# Editing a minibinder against a bacterial DUF433 protein

Our target was a bacterial DUF433 domain-containing protein, and the sequence we looked at may be just one domain of it.

Target sequence: MRRTRRGARGAKGNRARDSAGKRVVKAGRPRRSEPTVSTTMRLRRSVREQLEGWARRGRRSVSDVAQELLEEALRLRQCPGVYFASEPGGRTAKVAGTGLAVWEILRDFVRDQDVERVREAFPQLSQSQLTAALTYVRRYPEEIRKEVEANEGLTPDELQQRYPGLIRVVRAG

The site combined a strand near the target's C-terminus, a hydrophobic patch beside it, and a neighbouring surface rich in charged and polar groups. Against it sat a minibinder of 93 residues.

Starting binder: MEYLVLAEPIFDEGIPLLQITIFKVEGDKVIYVATHDIPFSEIKDPNVLTLRVNPKSFSNIDEEEYRDLLEALKEDYRRRGITLNIEEVEEEQ

The binder's first strand paired with the target's backbone from Leu166 to Ala172. Its second and third strands reached the hydrophobic patch around target Pro156 and Leu159, as well as the acidic Glu87 and Glu104, while its helix and loops added further contacts.

All structures and binding effects here were computed, by modelling interfaces and scoring them, and none was measured. A script made each variant from the best design at that point, which we'll call the parent sequence.

## 1. D68Y

We began in the binder's helix, where Asp68 rested against the target's last residue, Gly173, and was replaced by tyrosine. Predicted binding was essentially unchanged, so the parent sequence stayed. The binder settled differently, with Tyr68 only grazing target Ala172. The end of the chain probably offered the ring little surface to cover.

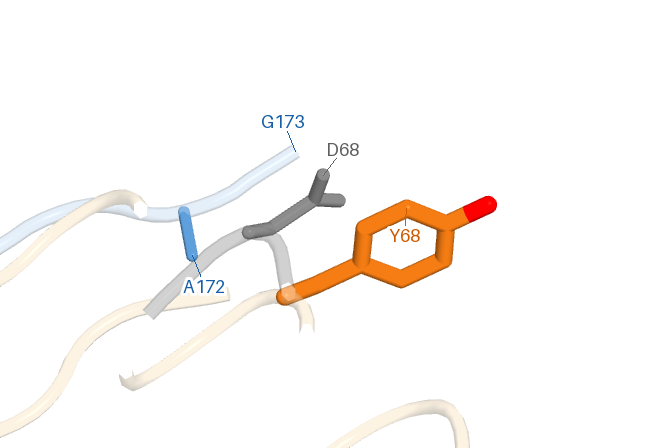
D68Y beside target Ala172 and Gly173, with the old side chain in gray, the new one in orange and target residues in blue. Throughout, dashed lines are the polar contacts of just the one model drawn; a bond that most other predictions lack is treated as absent in the text.

## 2. F11V/L73K

Binder Phe11, on the first strand, lay against target Arg57, and Leu73, in the helix, brushed target Val170. With valine and lysine in their places, the variant was about as likely to bind, by the model, and was not kept.

Val11 touched target Arg57 and Gly58, while Lys73 stayed at the fringe of Val170. As the binder moved, one of its loops gained hydrogen bonds to target Gly97, Gly99 and Gln124 but lost those to Thr98 and Glu104. These changes may have cancelled out.

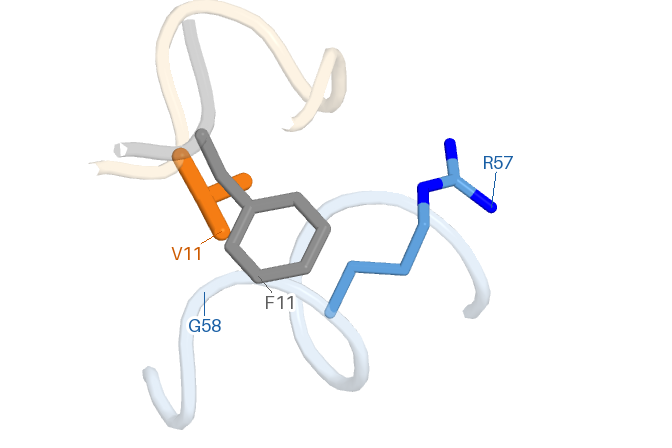
F11V with target Arg57 and Gly58.

## 3. V30I

On the binder's third strand, Val30 formed a backbone hydrogen bond with target Leu154 and nestled against Leu154, Pro156 and Leu159. Isoleucine added a single carbon. The edit made no appreciable difference to predicted binding and was set aside. Although the binder shifted, Ile30 kept the same contacts, which suggested that a similar beta-branched side chain could do the same job.

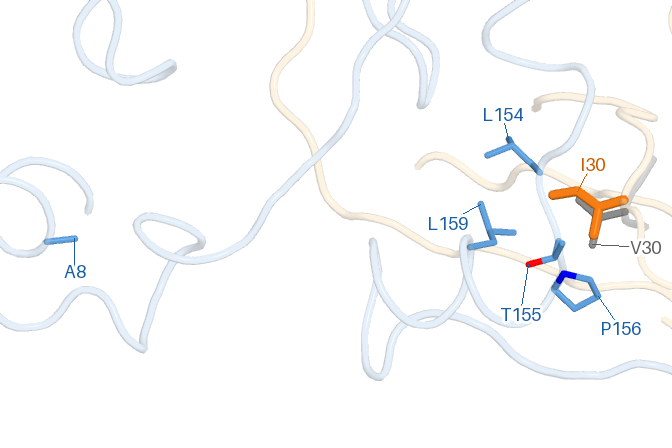
V30I with target Leu154, Thr155, Pro156 and Leu159.

## 4. F11W/F58E

Here binder Phe11, the neighbour of target Arg57, became tryptophan, and Phe58, a loop residue with no consistent target contact, became glutamate. By the model, the likelihood of binding held level, and the parent sequence was retained.

Trp11 touched target Arg57 and Gly58, just as valine had, so the extra bulk seemed to buy little. Glu58 made only glancing contacts. In the repositioned binder, Tyr32 gained a hydrogen bond to target Glu87, and Asn60 replaced Ser59 as a partner for target Glu104.

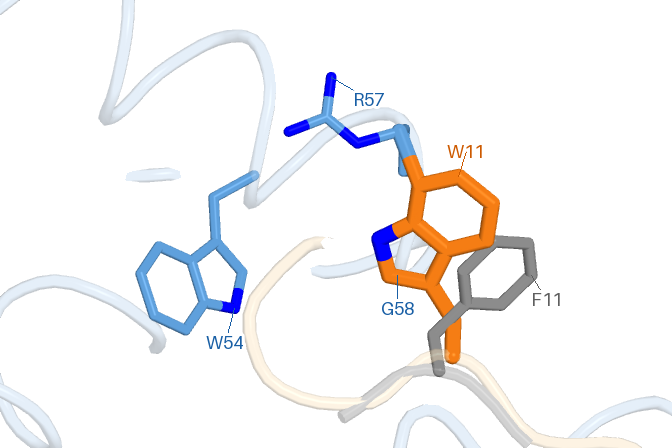
F11W with target Trp54, Arg57 and Gly58.

## 5. V30Y

We returned to binder Val30, seated against target Leu154, Pro156 and Leu159, this time with tyrosine. The edit was predicted to weaken binding greatly and was discarded. The model could no longer place the binder with confidence, so there were no trustworthy new contacts to read. A plausible explanation was that the large ring could not fit where the two backbones came together.

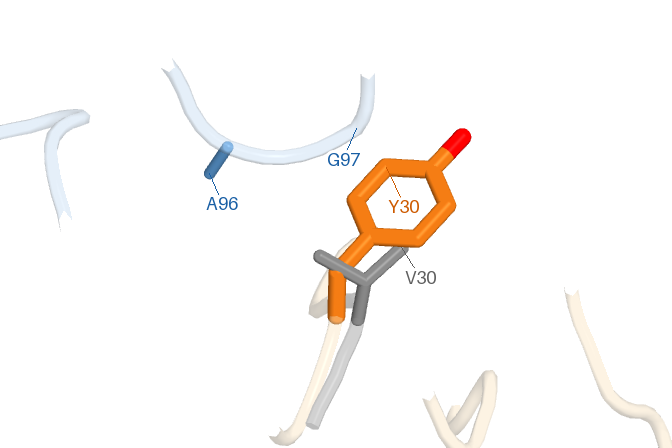
V30Y, with the old binder overlaid on the new placement, near target Ala96 and Gly97.

## 6. E63W

Glu63, in the binder's helix, had no lasting contact with the target and was changed to tryptophan. This variant was more likely to bind, by the model, and became the parent sequence.

Trp63 had no lasting contact either. The binder moved, bringing Lys56 against target Thr98, while binder Ser57 lost its hydrogen bond to Thr98 and binder Asp68 left Gly173. The contacts did not explain the gain.

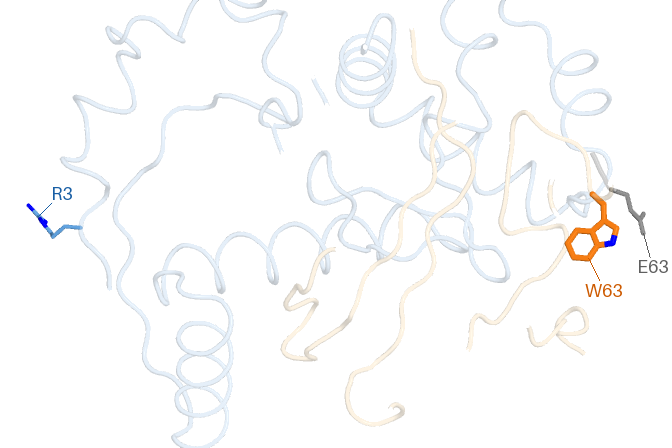
E63W with target Arg3.

## 7. V30M/L73V

In the new parent sequence, binder Val30 touched target Leu154, Thr155, Pro156 and Leu159, and binder Leu73 still skimmed Val170. They became methionine and valine, respectively. Together the edits were predicted to weaken binding, and neither was carried forward.

Met30 touched the same residues but lost the backbone hydrogen bond to Leu154, while Val73 remained marginal. Contacts with target Glu87 also rearranged. The longer methionine may have pushed the backbones apart, although the helix edit could have contributed.

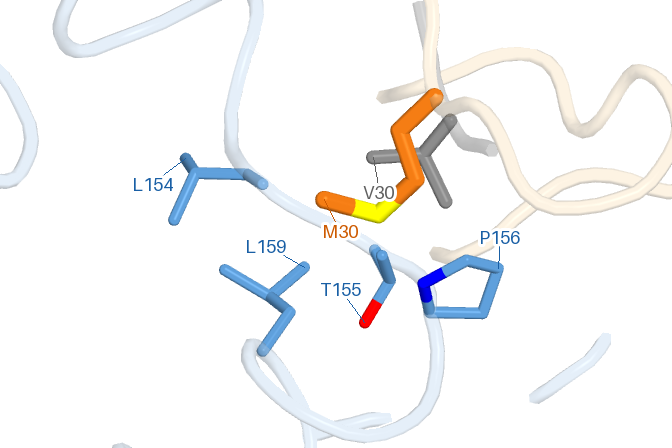
V30M with target Leu154, Thr155, Pro156 and Leu159.

## 8. V30Y

Tyrosine was tried at binder position 30 with Trp63 now present, replacing the valine that bonded to target Leu154 and covered the patch around Pro156. By the model, this variant was far less likely to bind, and it was dropped. Once again no reliable placement emerged. Seeing this in both backgrounds supported the idea that the position had little room to spare.

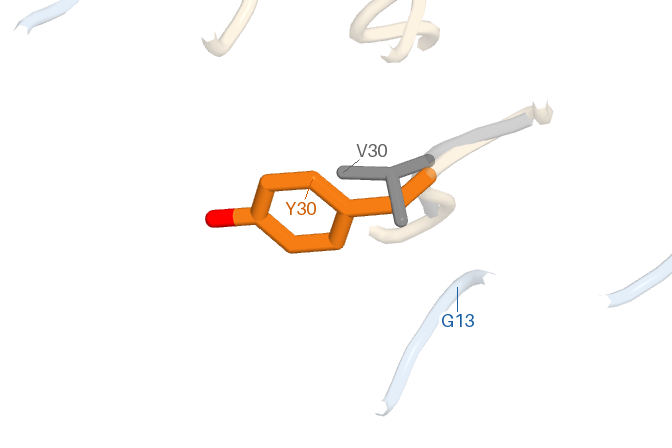
V30Y, with the old binder superimposed on the new placement, near target Gly13.

## 9. K56L

Lys56, in a binder loop, lay against target Thr98 and Gln124, paired its backbone with Gly99, and hydrogen-bonded to Gln129 and the backbone of Gln124. Replacing it with leucine was predicted to strengthen binding, so K56L joined E63W in the parent sequence.

Leu56 kept the packing and the backbone bond to Gly99 but gave up the other hydrogen bonds. Elsewhere, binder Tyr32 took over from Thr35 in bonding to target Glu87. Perhaps the lysine's hydrogen bonds had not repaid the cost of pulling its charge from water, and leucine offered similar packing without that cost.

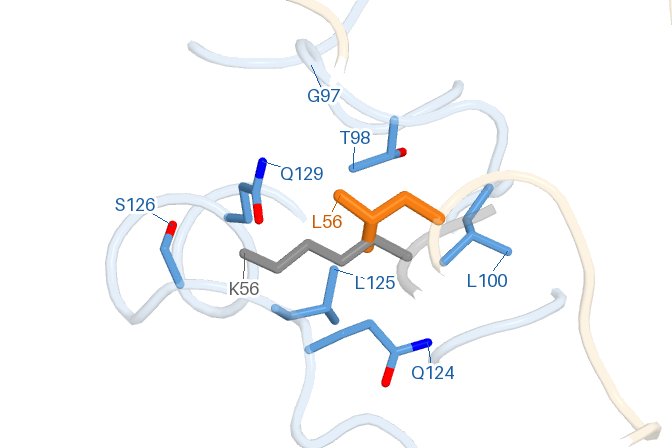
K56L with target Thr98, Leu100, Gln124 and Gln129 among the surrounding residues.

## 10. I10Y/I43W

Binder Ile10, on the first strand, lightly touched target Ser86, and Ile43, in a loop, had no regular partner on the target. They became tyrosine and tryptophan. A large loss of binding was predicted, and the parent sequence stood.

The binder shifted, and Tyr10 met target Arg15. Binder Leu6 lost target Pro88, Phe11 lost target Arg57, and Asp12 lost its hydrogen bond to the backbone of target Ser86. The added bulk probably disturbed the seating of the first strand, but neither edit was tested alone.

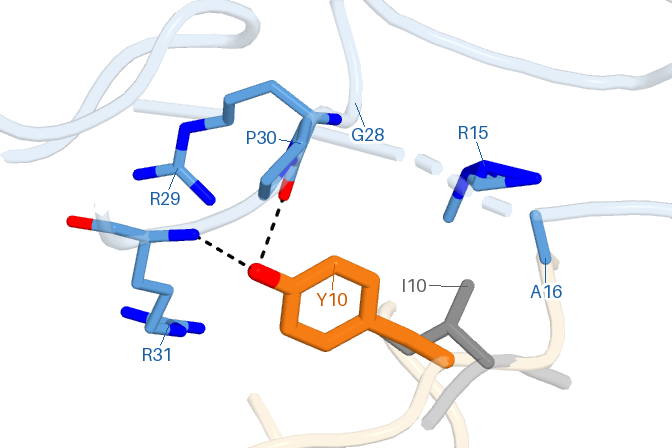
I10Y, with the old binder overlaid on the new placement, near target Arg15, Ala16 and Gly28 through Arg31.

## 11. D76L

From the binder's helix, Asp76 formed a salt bridge with target Arg168 and packed against both Arg168 and Val170. With leucine there, the variant was much less likely to bind, by the model, and was rejected.

Leu76 still touched Arg168 but could not pair with its charge, and several contacts elsewhere rearranged. Binder Arg80 also sat close to target Arg168, so the aspartate may have been offsetting the repulsion between those positive groups.

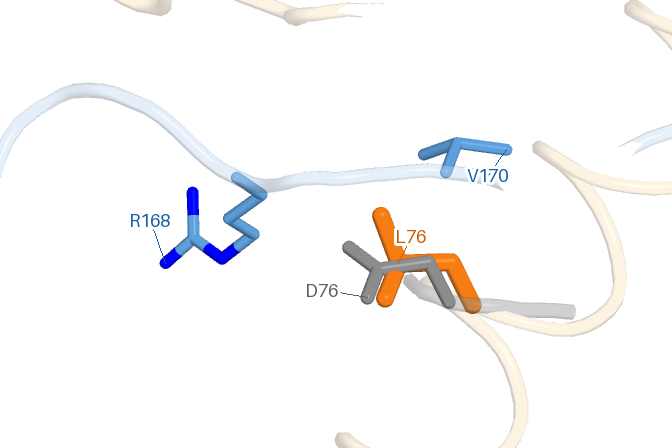
D76L with target Arg168 and Val170.

## 12. A7I

Ala7, on the binder's first strand, shared a backbone hydrogen bond with target Leu166 and was enlarged to isoleucine. Predicted binding stayed much the same, and the edit was not adopted. Ile7 kept that bond and reached target Arg168, while binder Asp76 lost its packing on target Val170. This looked like an even trade, at a position that contributed mainly through its backbone.

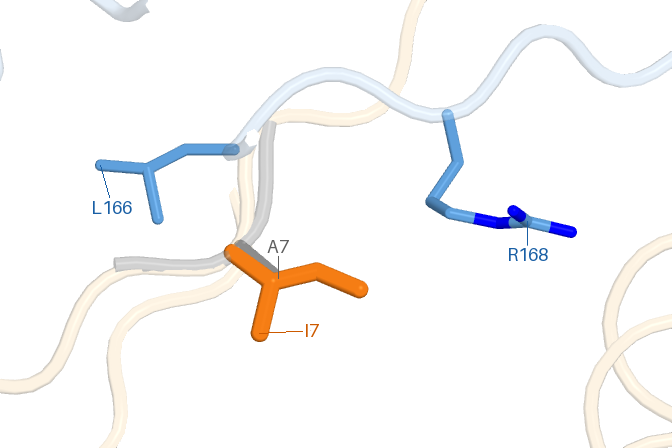
A7I with target Leu166 and Arg168.

## 13. Y32K/E92V

Binder Tyr32, on the third strand, hydrogen-bonded to target Glu87 and leaned on Trp103 and Glu104. Glu92, near the binder's end, just reached target Gly97. They became lysine and valine, respectively. The pair was predicted to strengthen binding, and both edits entered the parent sequence.

Lys32 formed salt bridges with target Glu87 and Glu104 and still packed against Trp103 and Glu104, although it came near the target's positive Lys94. Val92 settled on target Thr98, and binder Thr35 regained its hydrogen bond to Glu87. A positive charge between acidic groups was an appealing explanation, but its effect could not be separated from the valine's.

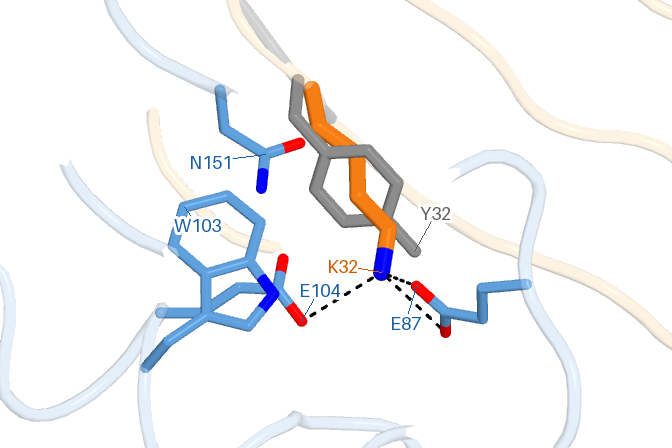
Y32K with target Glu87, Trp103, Glu104 and Asn151.

## 14. E13H

Glu13, in a binder loop, touched target Trp54 and formed a salt bridge with Arg91, but it also lay near the negative Glu72. Histidine in its place left the variant about equally likely to bind, by the model, so the glutamate stayed.

His13 packed against target Trp54, Glu68, Leu69 and Arg91 and hydrogen-bonded to Glu68. These contacts and the relief from repulsion may have balanced the lost salt bridge.

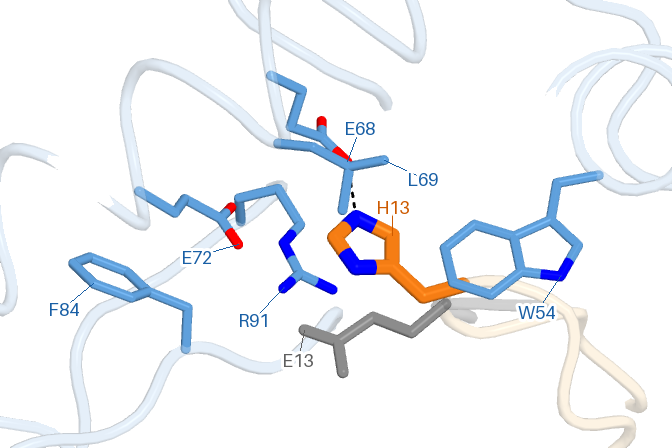
E13H with target Trp54, Glu68, Leu69, Glu72, Phe84 and Arg91.

## 15. K29R

Lys29, on the binder's third strand, made faint contact with target Glu152, Leu154, Thr155 and Pro156, and was exchanged for arginine. No clear change in binding was predicted, and the parent sequence remained. Arg29 lay against target Gly153 and Thr155, but this packing, with the charge unchanged, apparently added little.

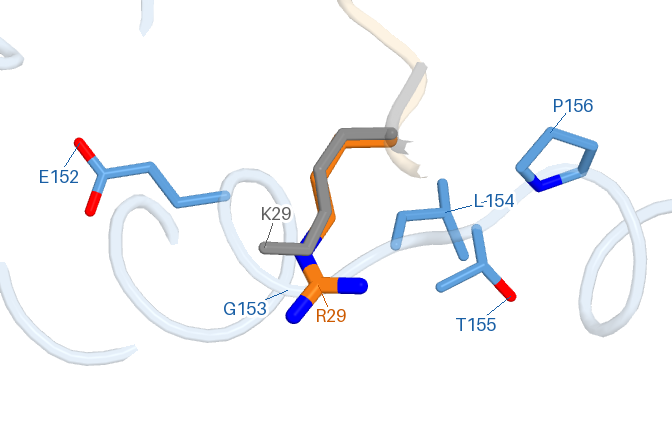
K29R with target Glu152 through Pro156.

## The final design and what the target favored

The best design carried Y32K/K56L/E63W/E92V. By the model, it was far more likely to bind than the starting binder, and its interface was predicted with confidence.

Final binder: MEYLVLAEPIFDEGIPLLQITIFKVEGDKVIKVATHDIPFSEIKDPNVLTLRVNPLSFSNIDWEEYRDLLEALKEDYRRRGITLNIEEVEEVQ

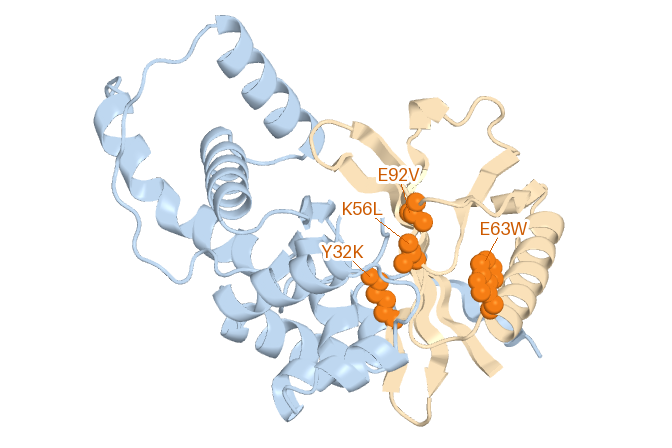
The whole final complex, with the target in pale blue, the binder in pale orange and the side chains changed by Y32K/K56L/E63W/E92V as orange spheres.

So what did this target want? The modelled interface rested on strand pairing through binder positions 1, 3, 5 and 7, with the binder's hydrophobic Leu4, Val5, Leu6 and Phe23 covering the adjoining surface. Binder Asp12 added bonds to target Ser86 and Arg91. Of these, only position 7 was edited, and it accepted alanine or isoleucine.

The predictions favored a compact, beta-branched side chain at binder position 30, either valine or isoleucine, and an acidic one at 76, facing target Arg168. They preferred leucine to lysine at 56, against target Thr98 and Gln124. They also favored lysine at 32, between target Glu87 and Glu104, in combination with valine at 92, and they favored tryptophan at 63 for no evident reason. The edits tried at binder positions 11, 13, 29, 58 and 68 brought no predicted gain.

Above all, the predictions argued against tyrosine at 30, the loss of the negative charge at 76, and bulky aromatics at 10 and 43 together.